# Nanobody edits at the surface of a clostridial DUF6075 protein

The target was a DUF6075 family protein, or possibly one domain of it, from an unclassified Clostridium. Its site combined helices and loops, and the binder was a 121-residue nanobody. All structures and effects on binding were computed, and none was measured.

Target sequence: MKFLSKEHEERFNQCILKDRTASTDVERYALFYILSGSKDIWRKGVEKFYSFENQGILKSGLRIDLCTSSRASIKLAFNLYNGATIGKDISVMDIFTSLDTENKKLALTAIEYRVMGCK

Starting nanobody: QVQLVESGGGLVQAGGSLRLSCAASGFTTNVWRMEWYRQAPGKEREGVAAIFGNGHGTRYADSVKGRFTISRDNAKNTVYLQMNSLKPEDTAVYYCNVQDNNGDEDSRTYWGQGTQVTVSA

Structure prediction before any mutation:
């Protein structure tokens, strides 16, 4: 899995360690890759979007103040996690036309890992 | 109350077989994934096999592929792990794990209490 920066990798590893995510759990790997890769999402707090206690996604996090690109990134992350379709406009083009360039890079890497299981 | 109960563990000689069961009850939502994890003494917990809802198939760890088979009985809401050609390194506590899918709602992961599998040389 290729990270955008050393800081992205460190943030991702914090999520994996805190969650105790198994190395085979490509669903959570893709989720945490996206949530840790955006500075806007990370600053708002990963715990707004994922419960480490319940080990599950928090749809309620989408109600906070988010820019269009961050909101689309989180919708994609939730869909990659367990097939969640939150609200309307979850199509590939709806998501990707809403993403900025950096979040497009995160999205493509996460999709590849989720689907192909890059080992 | 959501409840997962594992059974079928025990002591078996190398080359033998066991069948684990995980009976799931109390779910009011769709089950996305049912999975078996294992943890040996002094090791991290690892995923062994998973079965997904809605025809999304199965997933196996490389170390058990070809030897273990996961299956599901939807009528009994039960998942099974058939373990063949067992090796001493398969010795662990085996845990059932369920991840729900609440559509547009928050999701949760549930863990069973575990069942011991011991494979003697």

Numbering is sequential along each chain, with no antibody scheme applied. Each round edited the parent sequence, meaning the best design up to that point.

At the start, the nanobody's CDR3 loop ran along target residues Asn54 to Lys59 and also reached Arg28, Tyr81 and Asn82. Binder Arg33 formed salt bridges with target Asp25 and Glu27, and binder Arg59 also paired with Glu27.

## The CDR3 strand

Round 1 evaluated glutamine in place of Asp106 and tyrosine in place of Arg108, and the resulting binder was predicted to be tighter. Gln106 still packed against target Leu58 but traded a hydrogen bond to the Lys59 backbone for one to Asn54. Tyr108 lay against target Asn54 without arginine's hydrogen bond. Binder Glu105 gained backbone pairing with target Lys59 and a salt bridge with Arg63. Both edits entered the parent sequence, their separate effects unknown.

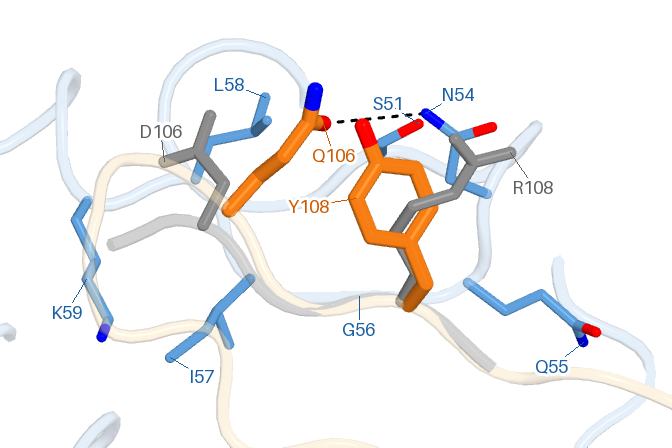
Gln106 and Tyr108 near target Asn54, Leu58 and Lys59, with old side chains gray, new ones orange and target residues blue. Here and below, any dashes link polar atoms that lie close in one sampled model; the text follows the consensus of the predictions, so the two can differ.

In round 2, modelling leucine in place of Glu105 and tyrosine in place of Ser107 suggested much poorer binding. No reliable complex emerged. Leucine could not keep the salt bridge with target Arg63, and tyrosine may have been too large where serine had hydrogen-bonded to the backbone of target Ile57.

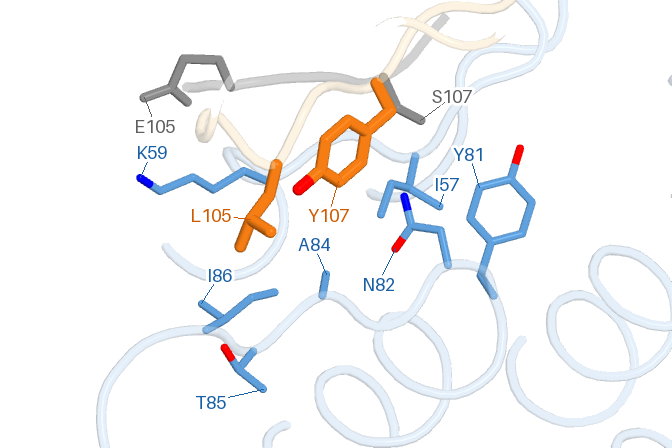
Leu105 and Tyr107 with target Ile57, Lys59, Tyr81 and Asn82.

With valine in place of Ser107 and glycine in place of Thr109 in round 3, predicted affinity fell sharply. The binder's placement became uncertain. Thr109 had hydrogen-bonded to target Arg28, Asn54 and Gln55 and packed against Gln55. Both edits removed a hydroxyl, and glycine may also have loosened the strand.

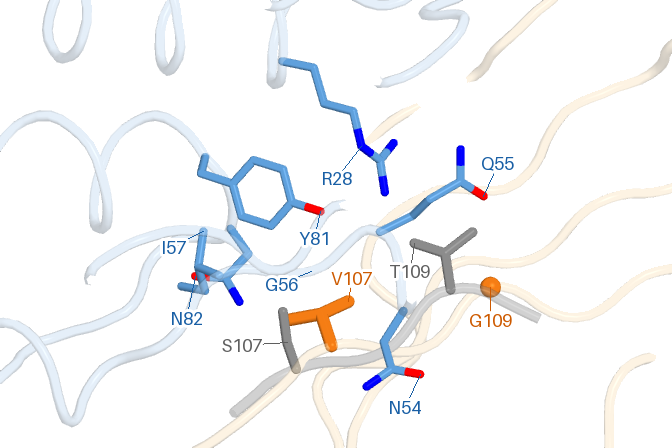
Val107 and Gly109 with target Arg28, Asn54, Gln55 and Ile57.

Round 4 examined threonine in place of Ser107, and computed binding improved. Threonine kept serine's hydrogen bonds to the backbone of target Ile57 and added packing against that residue, presumably through its extra methyl group. Binder Trp32 gained packing against target Glu27 and Tyr81, and Glu105 paired with the backbone of target Ser60, although Gln99 stopped packing against Tyr81. Thr107 joined the parent sequence.

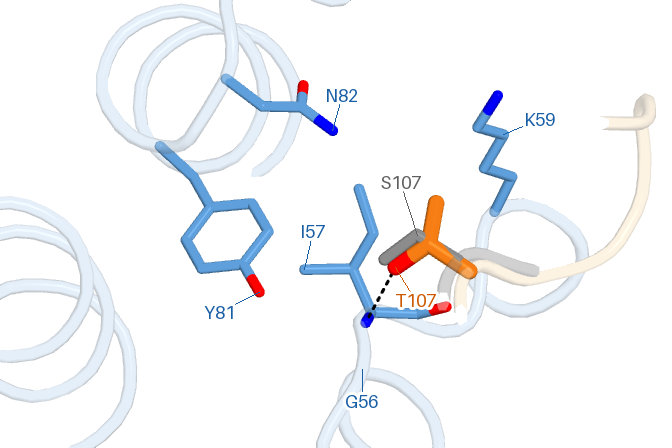
Thr107 with target Gly56, Ile57 and Tyr81.

Round 5 tested tryptophan in place of Glu105 and phenylalanine in place of Gln106, giving a much looser binder in the model. It found no dependable binding position. The aromatic rings could replace neither the salt bridge with target Arg63 nor the hydrogen bond to target Asn54, which may explain the loss.

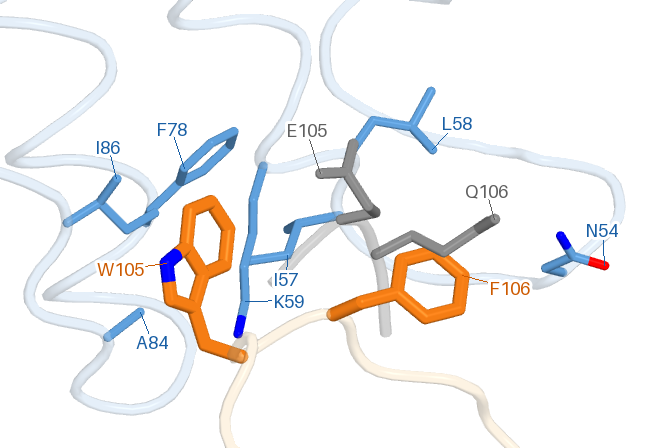
Trp105 and Phe106, laid onto the earlier design's pose, near target Asn54, Leu58 and Lys59.

## Contacts with target Asn54 and Asn82

Calculations on histidine in place of Asn101 and serine in place of Tyr108, in round 6, pointed to much poorer binding. Asn101 had hydrogen-bonded to target Lys59 and Asn82, whereas histidine only grazed them. Serine, probably too short, hardly reached target Asn54, and binder Gln106 lost its hydrogen bond there too.

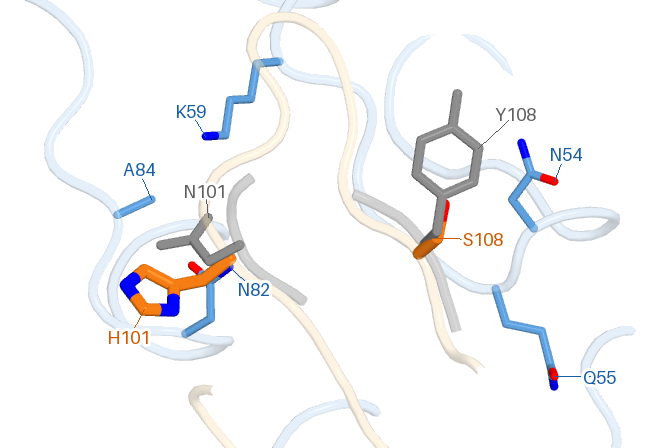
His101 and Ser108 with target Asn54, Gln55, Lys59 and Asn82.

With arginine in place of Tyr108 in round 7, expected affinity dropped steeply. Arginine kept the packing against target Asn54 and added a hydrogen bond, while binder Gln99 gained one to target Tyr81. Binder Glu105 lost its backbone pairing with target Ser60, but the contacts did not explain so large a decline.

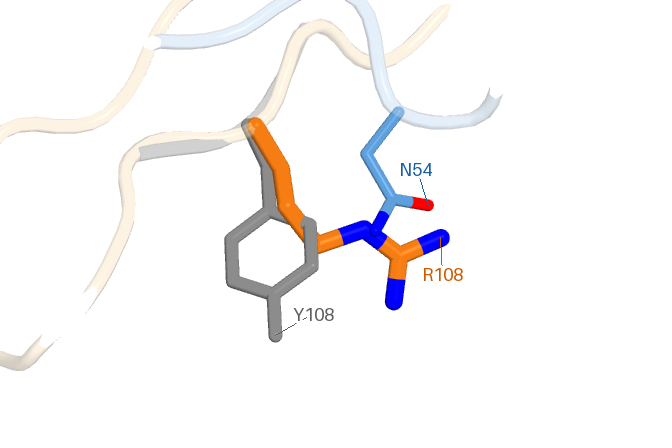
Arg108 beside target Asn54.

## The framework and the base of CDR3

Round 8 combined lysine in place of Gly47 with asparagine in place of Asp104, and predicted binding worsened greatly. Glycine had scarcely met the target, whereas Lys47 formed salt bridges with target Asp25 and Glu27. However, binder Arg33 lost its bridge to Asp25, and Trp32 its packing against Glu27 and Tyr81. Lysine may have competed for an acidic patch that was already paired. Position 104 only brushed target Lys59 in either form, though its lost charge could have mattered.

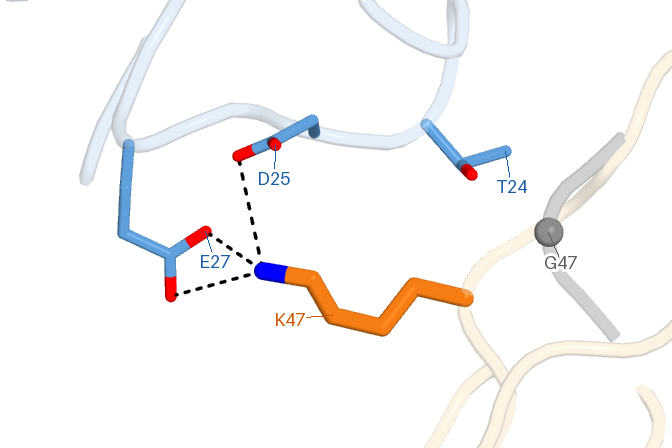
Lys47 with target Thr24, Asp25 and Glu27.

Round 9 evaluated glutamate in place of Gln99, and the binder was predicted to be about as tight as the parent sequence. The hydrogen bond to target Arg28 became a salt bridge, and glutamate also packed against and hydrogen-bonded to target Tyr81. The cost of shedding water from a charged group may have offset these gains. The edit was not kept.

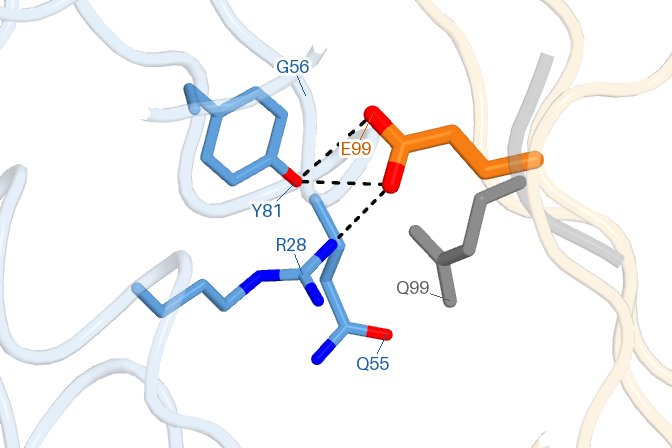
Glu99 with target Arg28 and Tyr81.

## The CDR3 tip and its flanks

In round 10, modelling alanine in place of Asn101 and histidine in place of Glu105 suggested far weaker binding. No trustworthy complex was obtained. The edits removed an amide facing target Lys59 and Asn82 and a carboxylate facing Arg63, and either loss could have been responsible.

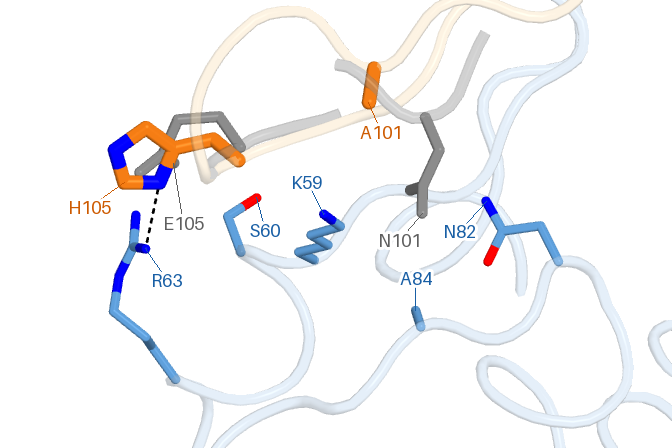
Ala101 and His105 with target Lys59, Arg63 and Asn82.

With glutamate in place of Asp104 and isoleucine in place of Thr107 in round 11, computed affinity fell heavily. The binding position was again unresolved. Asp104 had made little contact, whereas isoleucine added bulk and removed the hydroxyl beside target Ile57. That made position 107 the likelier, though unproven, cause.

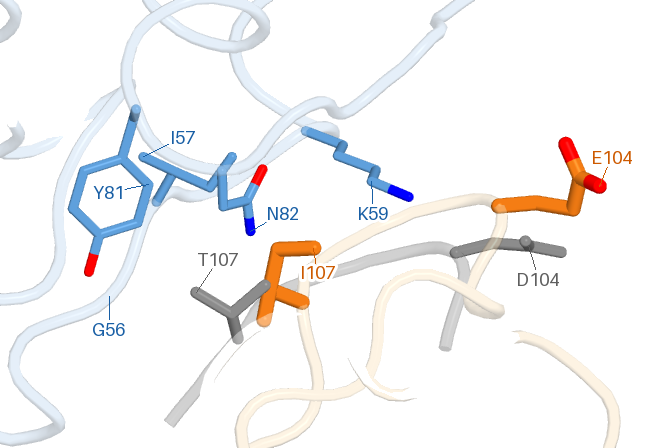
Glu104 and Ile107 with target Ile57, Lys59 and Tyr81.

## Across the three CDRs

Round 12 examined glycine in place of Thr29 in CDR1, and predicted binding worsened. Neither residue touched the target consistently, so contacts gave no explanation. Greater loop flexibility was one possibility.

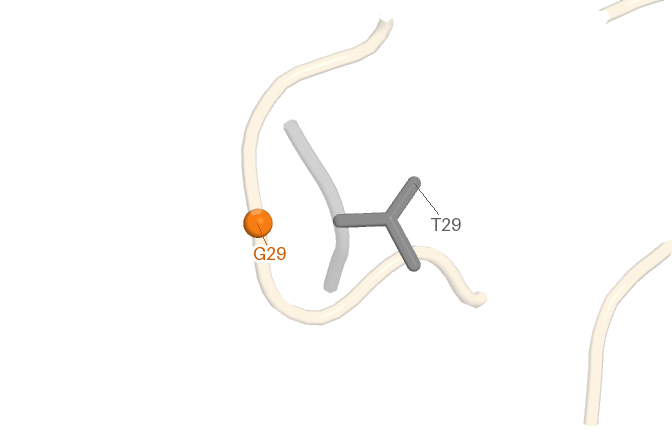
Gly29, with no target residue close enough to be drawn.

Round 13 tested glutamine in place of Glu105 and arginine in place of Tyr108, yielding a much looser predicted binder. Gln105 kept its backbone pairing with target Lys59 but lost that with Ser60, along with the Arg63 salt bridge. Arg108 still packed against target Asn54. Because Arg108 alone had caused a large decline, the cost of glutamine remained unclear.

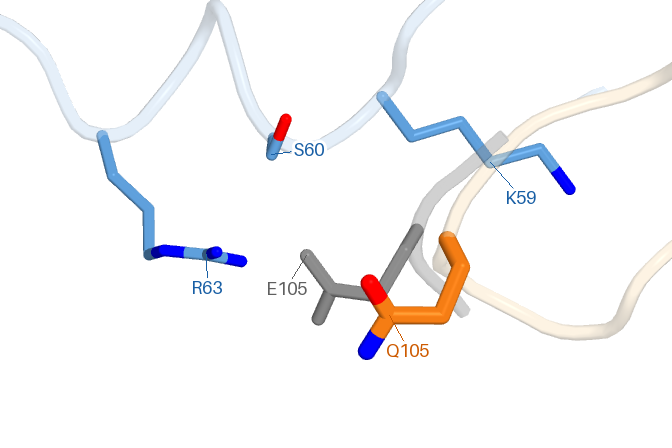
Gln105 with target Lys59, Ser60 and Arg63.

Calculations on tryptophan in place of Phe52 and serine in place of Thr107, in round 14, indicated much poorer binding. Trp52, in CDR2, added a hydrogen bond to its packing against target Glu27, but binder Arg59 lost its salt bridge there. Binder Trp32 changed partners, and Gln99 released target Arg28. Serine gave up the packing against target Ile57, reversing round 4.

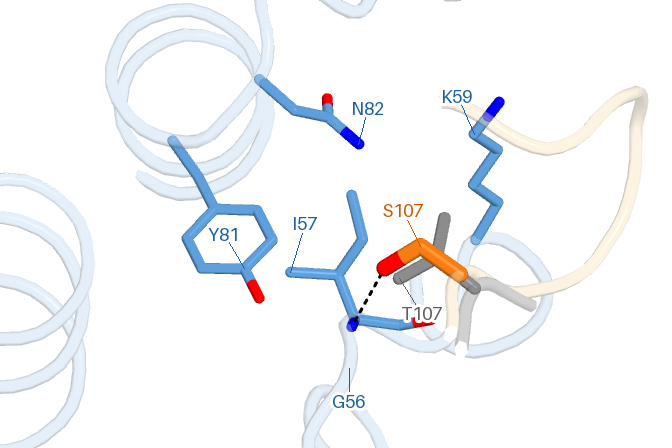
Ser107 with target Ile57, Tyr81 and Asn82.

With glutamate in place of Asp100 and serine in place of Thr107 in round 15, modelled affinity fell sharply. Position 100 lost its faint contact with target Asn82. Serine again failed to pack against target Ile57, and binder Glu105 separated from the backbone of target Ser60. This agreed with a preference for threonine, although Glu100 may have contributed.

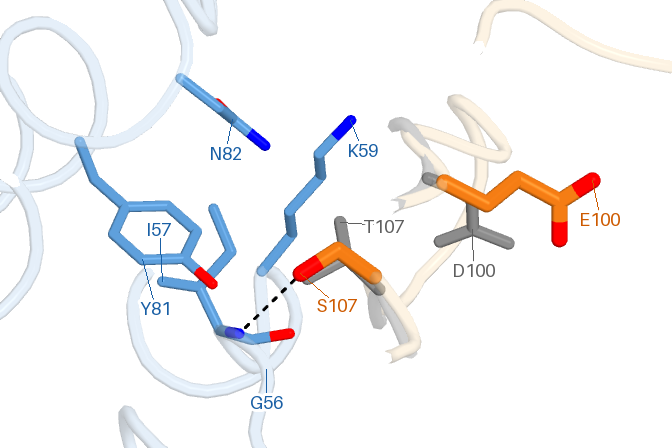
Glu100 and Ser107 with target Ile57, Tyr81 and Asn82.

## The CDR3 stem and turn

Round 16 paired glutamate in place of Gln99 with arginine in place of Tyr108, and predicted binding improved. Glu99 again formed a salt bridge with target Arg28 and engaged Tyr81. Arg108 packed against target Asn54 as tyrosine had, while binder Gln106 lost its hydrogen bond to it. Separately, these edits had been neutral and strongly unfavorable, so the gain belonged to the pair. The contacts did not show why, but the opposite charges may have balanced each other within the loop. Both entered the parent sequence.

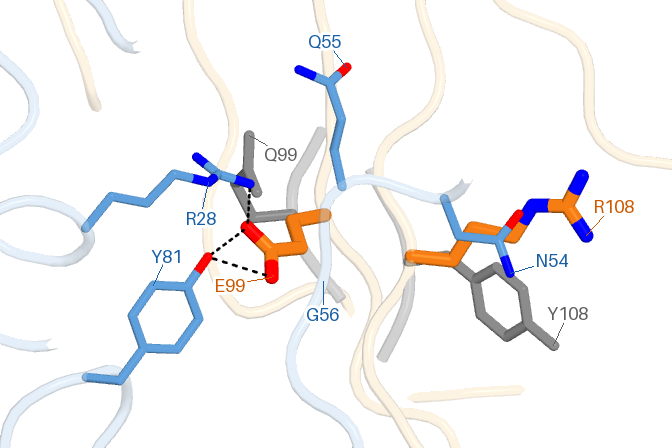
Glu99 and Arg108 with target Arg28, Asn54 and Tyr81.

Round 17 evaluated glycine in place of binder Asn54 and proline in place of Gly103, and the result was predicted to bind about as tightly as the parent sequence. Binder position 54 had no lasting target contact in either form. Proline lost glycine's backbone hydrogen bond to target Lys59, suggesting that this bond was dispensable or its loss compensated. Neither edit was kept.

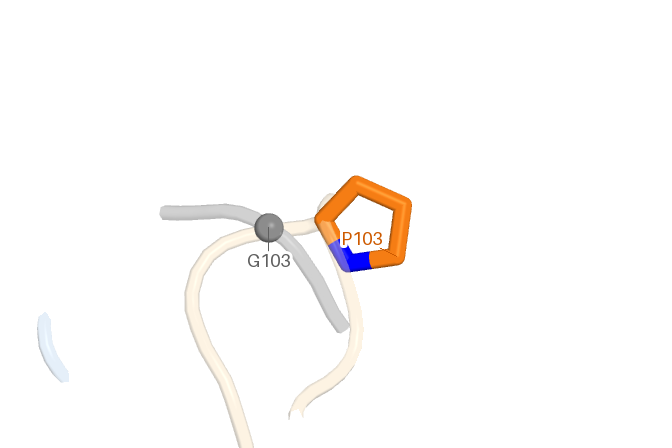
Pro103, with no target residue close enough to be drawn.

## The complete interface

The best design came from round 16. It differed from the start by Glu99, Gln106 and Thr107, with position 108 restored to arginine. Its interface was modelled with confidence, and its predicted binding was far better than that of the starting nanobody.

Final nanobody: QVQLVESGGGLVQAGGSLRLSCAASGFTTNVWRMEWYRQAPGKEREGVAAIFGNGHGTRYADSVKGRFTISRDNAKNTVYLQMNSLKPEDTAVYYCNVEDNNGDEQTRTYWGQGTQVTVSA

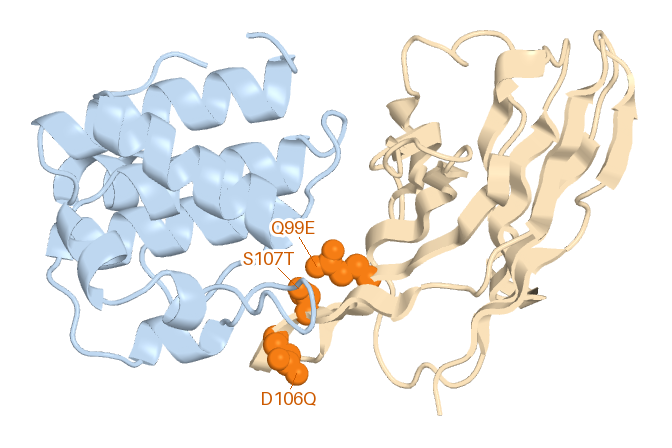
The final complex, with the target pale blue, the binder pale orange and side chains differing from the start as orange spheres.

## What the target wants from a binder

The predictions favored a CDR3 strand paired with the backbone of target Asn54, Ile57 and Lys59. Binder position 107 was best filled by threonine, a small side chain offering both a hydroxyl and packing against Ile57. Thr109 tied the strand to target Arg28 and Gln55, and Gln106 covered Leu58. Glutamate at 99, facing target Arg28 and Tyr81, helped when paired with arginine at 108. With glutamine at 99, tyrosine was preferred at 108.

Keeping binder Asn101 and Glu105 near target Lys59 was also favored, although neither was edited alone and the Arg63 salt bridge was absent from the final model. Binder Arg33 and Arg59 supplied positive charge to the Asp25 and Glu27 patch, with Trp32 and Phe52 providing aromatic packing.

The predictions disfavored glycine at 29 and, in combined edits, hydrophobic or aromatic replacements at 105 to 107, glycine at 109, lysine at 47 and tryptophan at 52. Added contacts helped little when they displaced existing ones.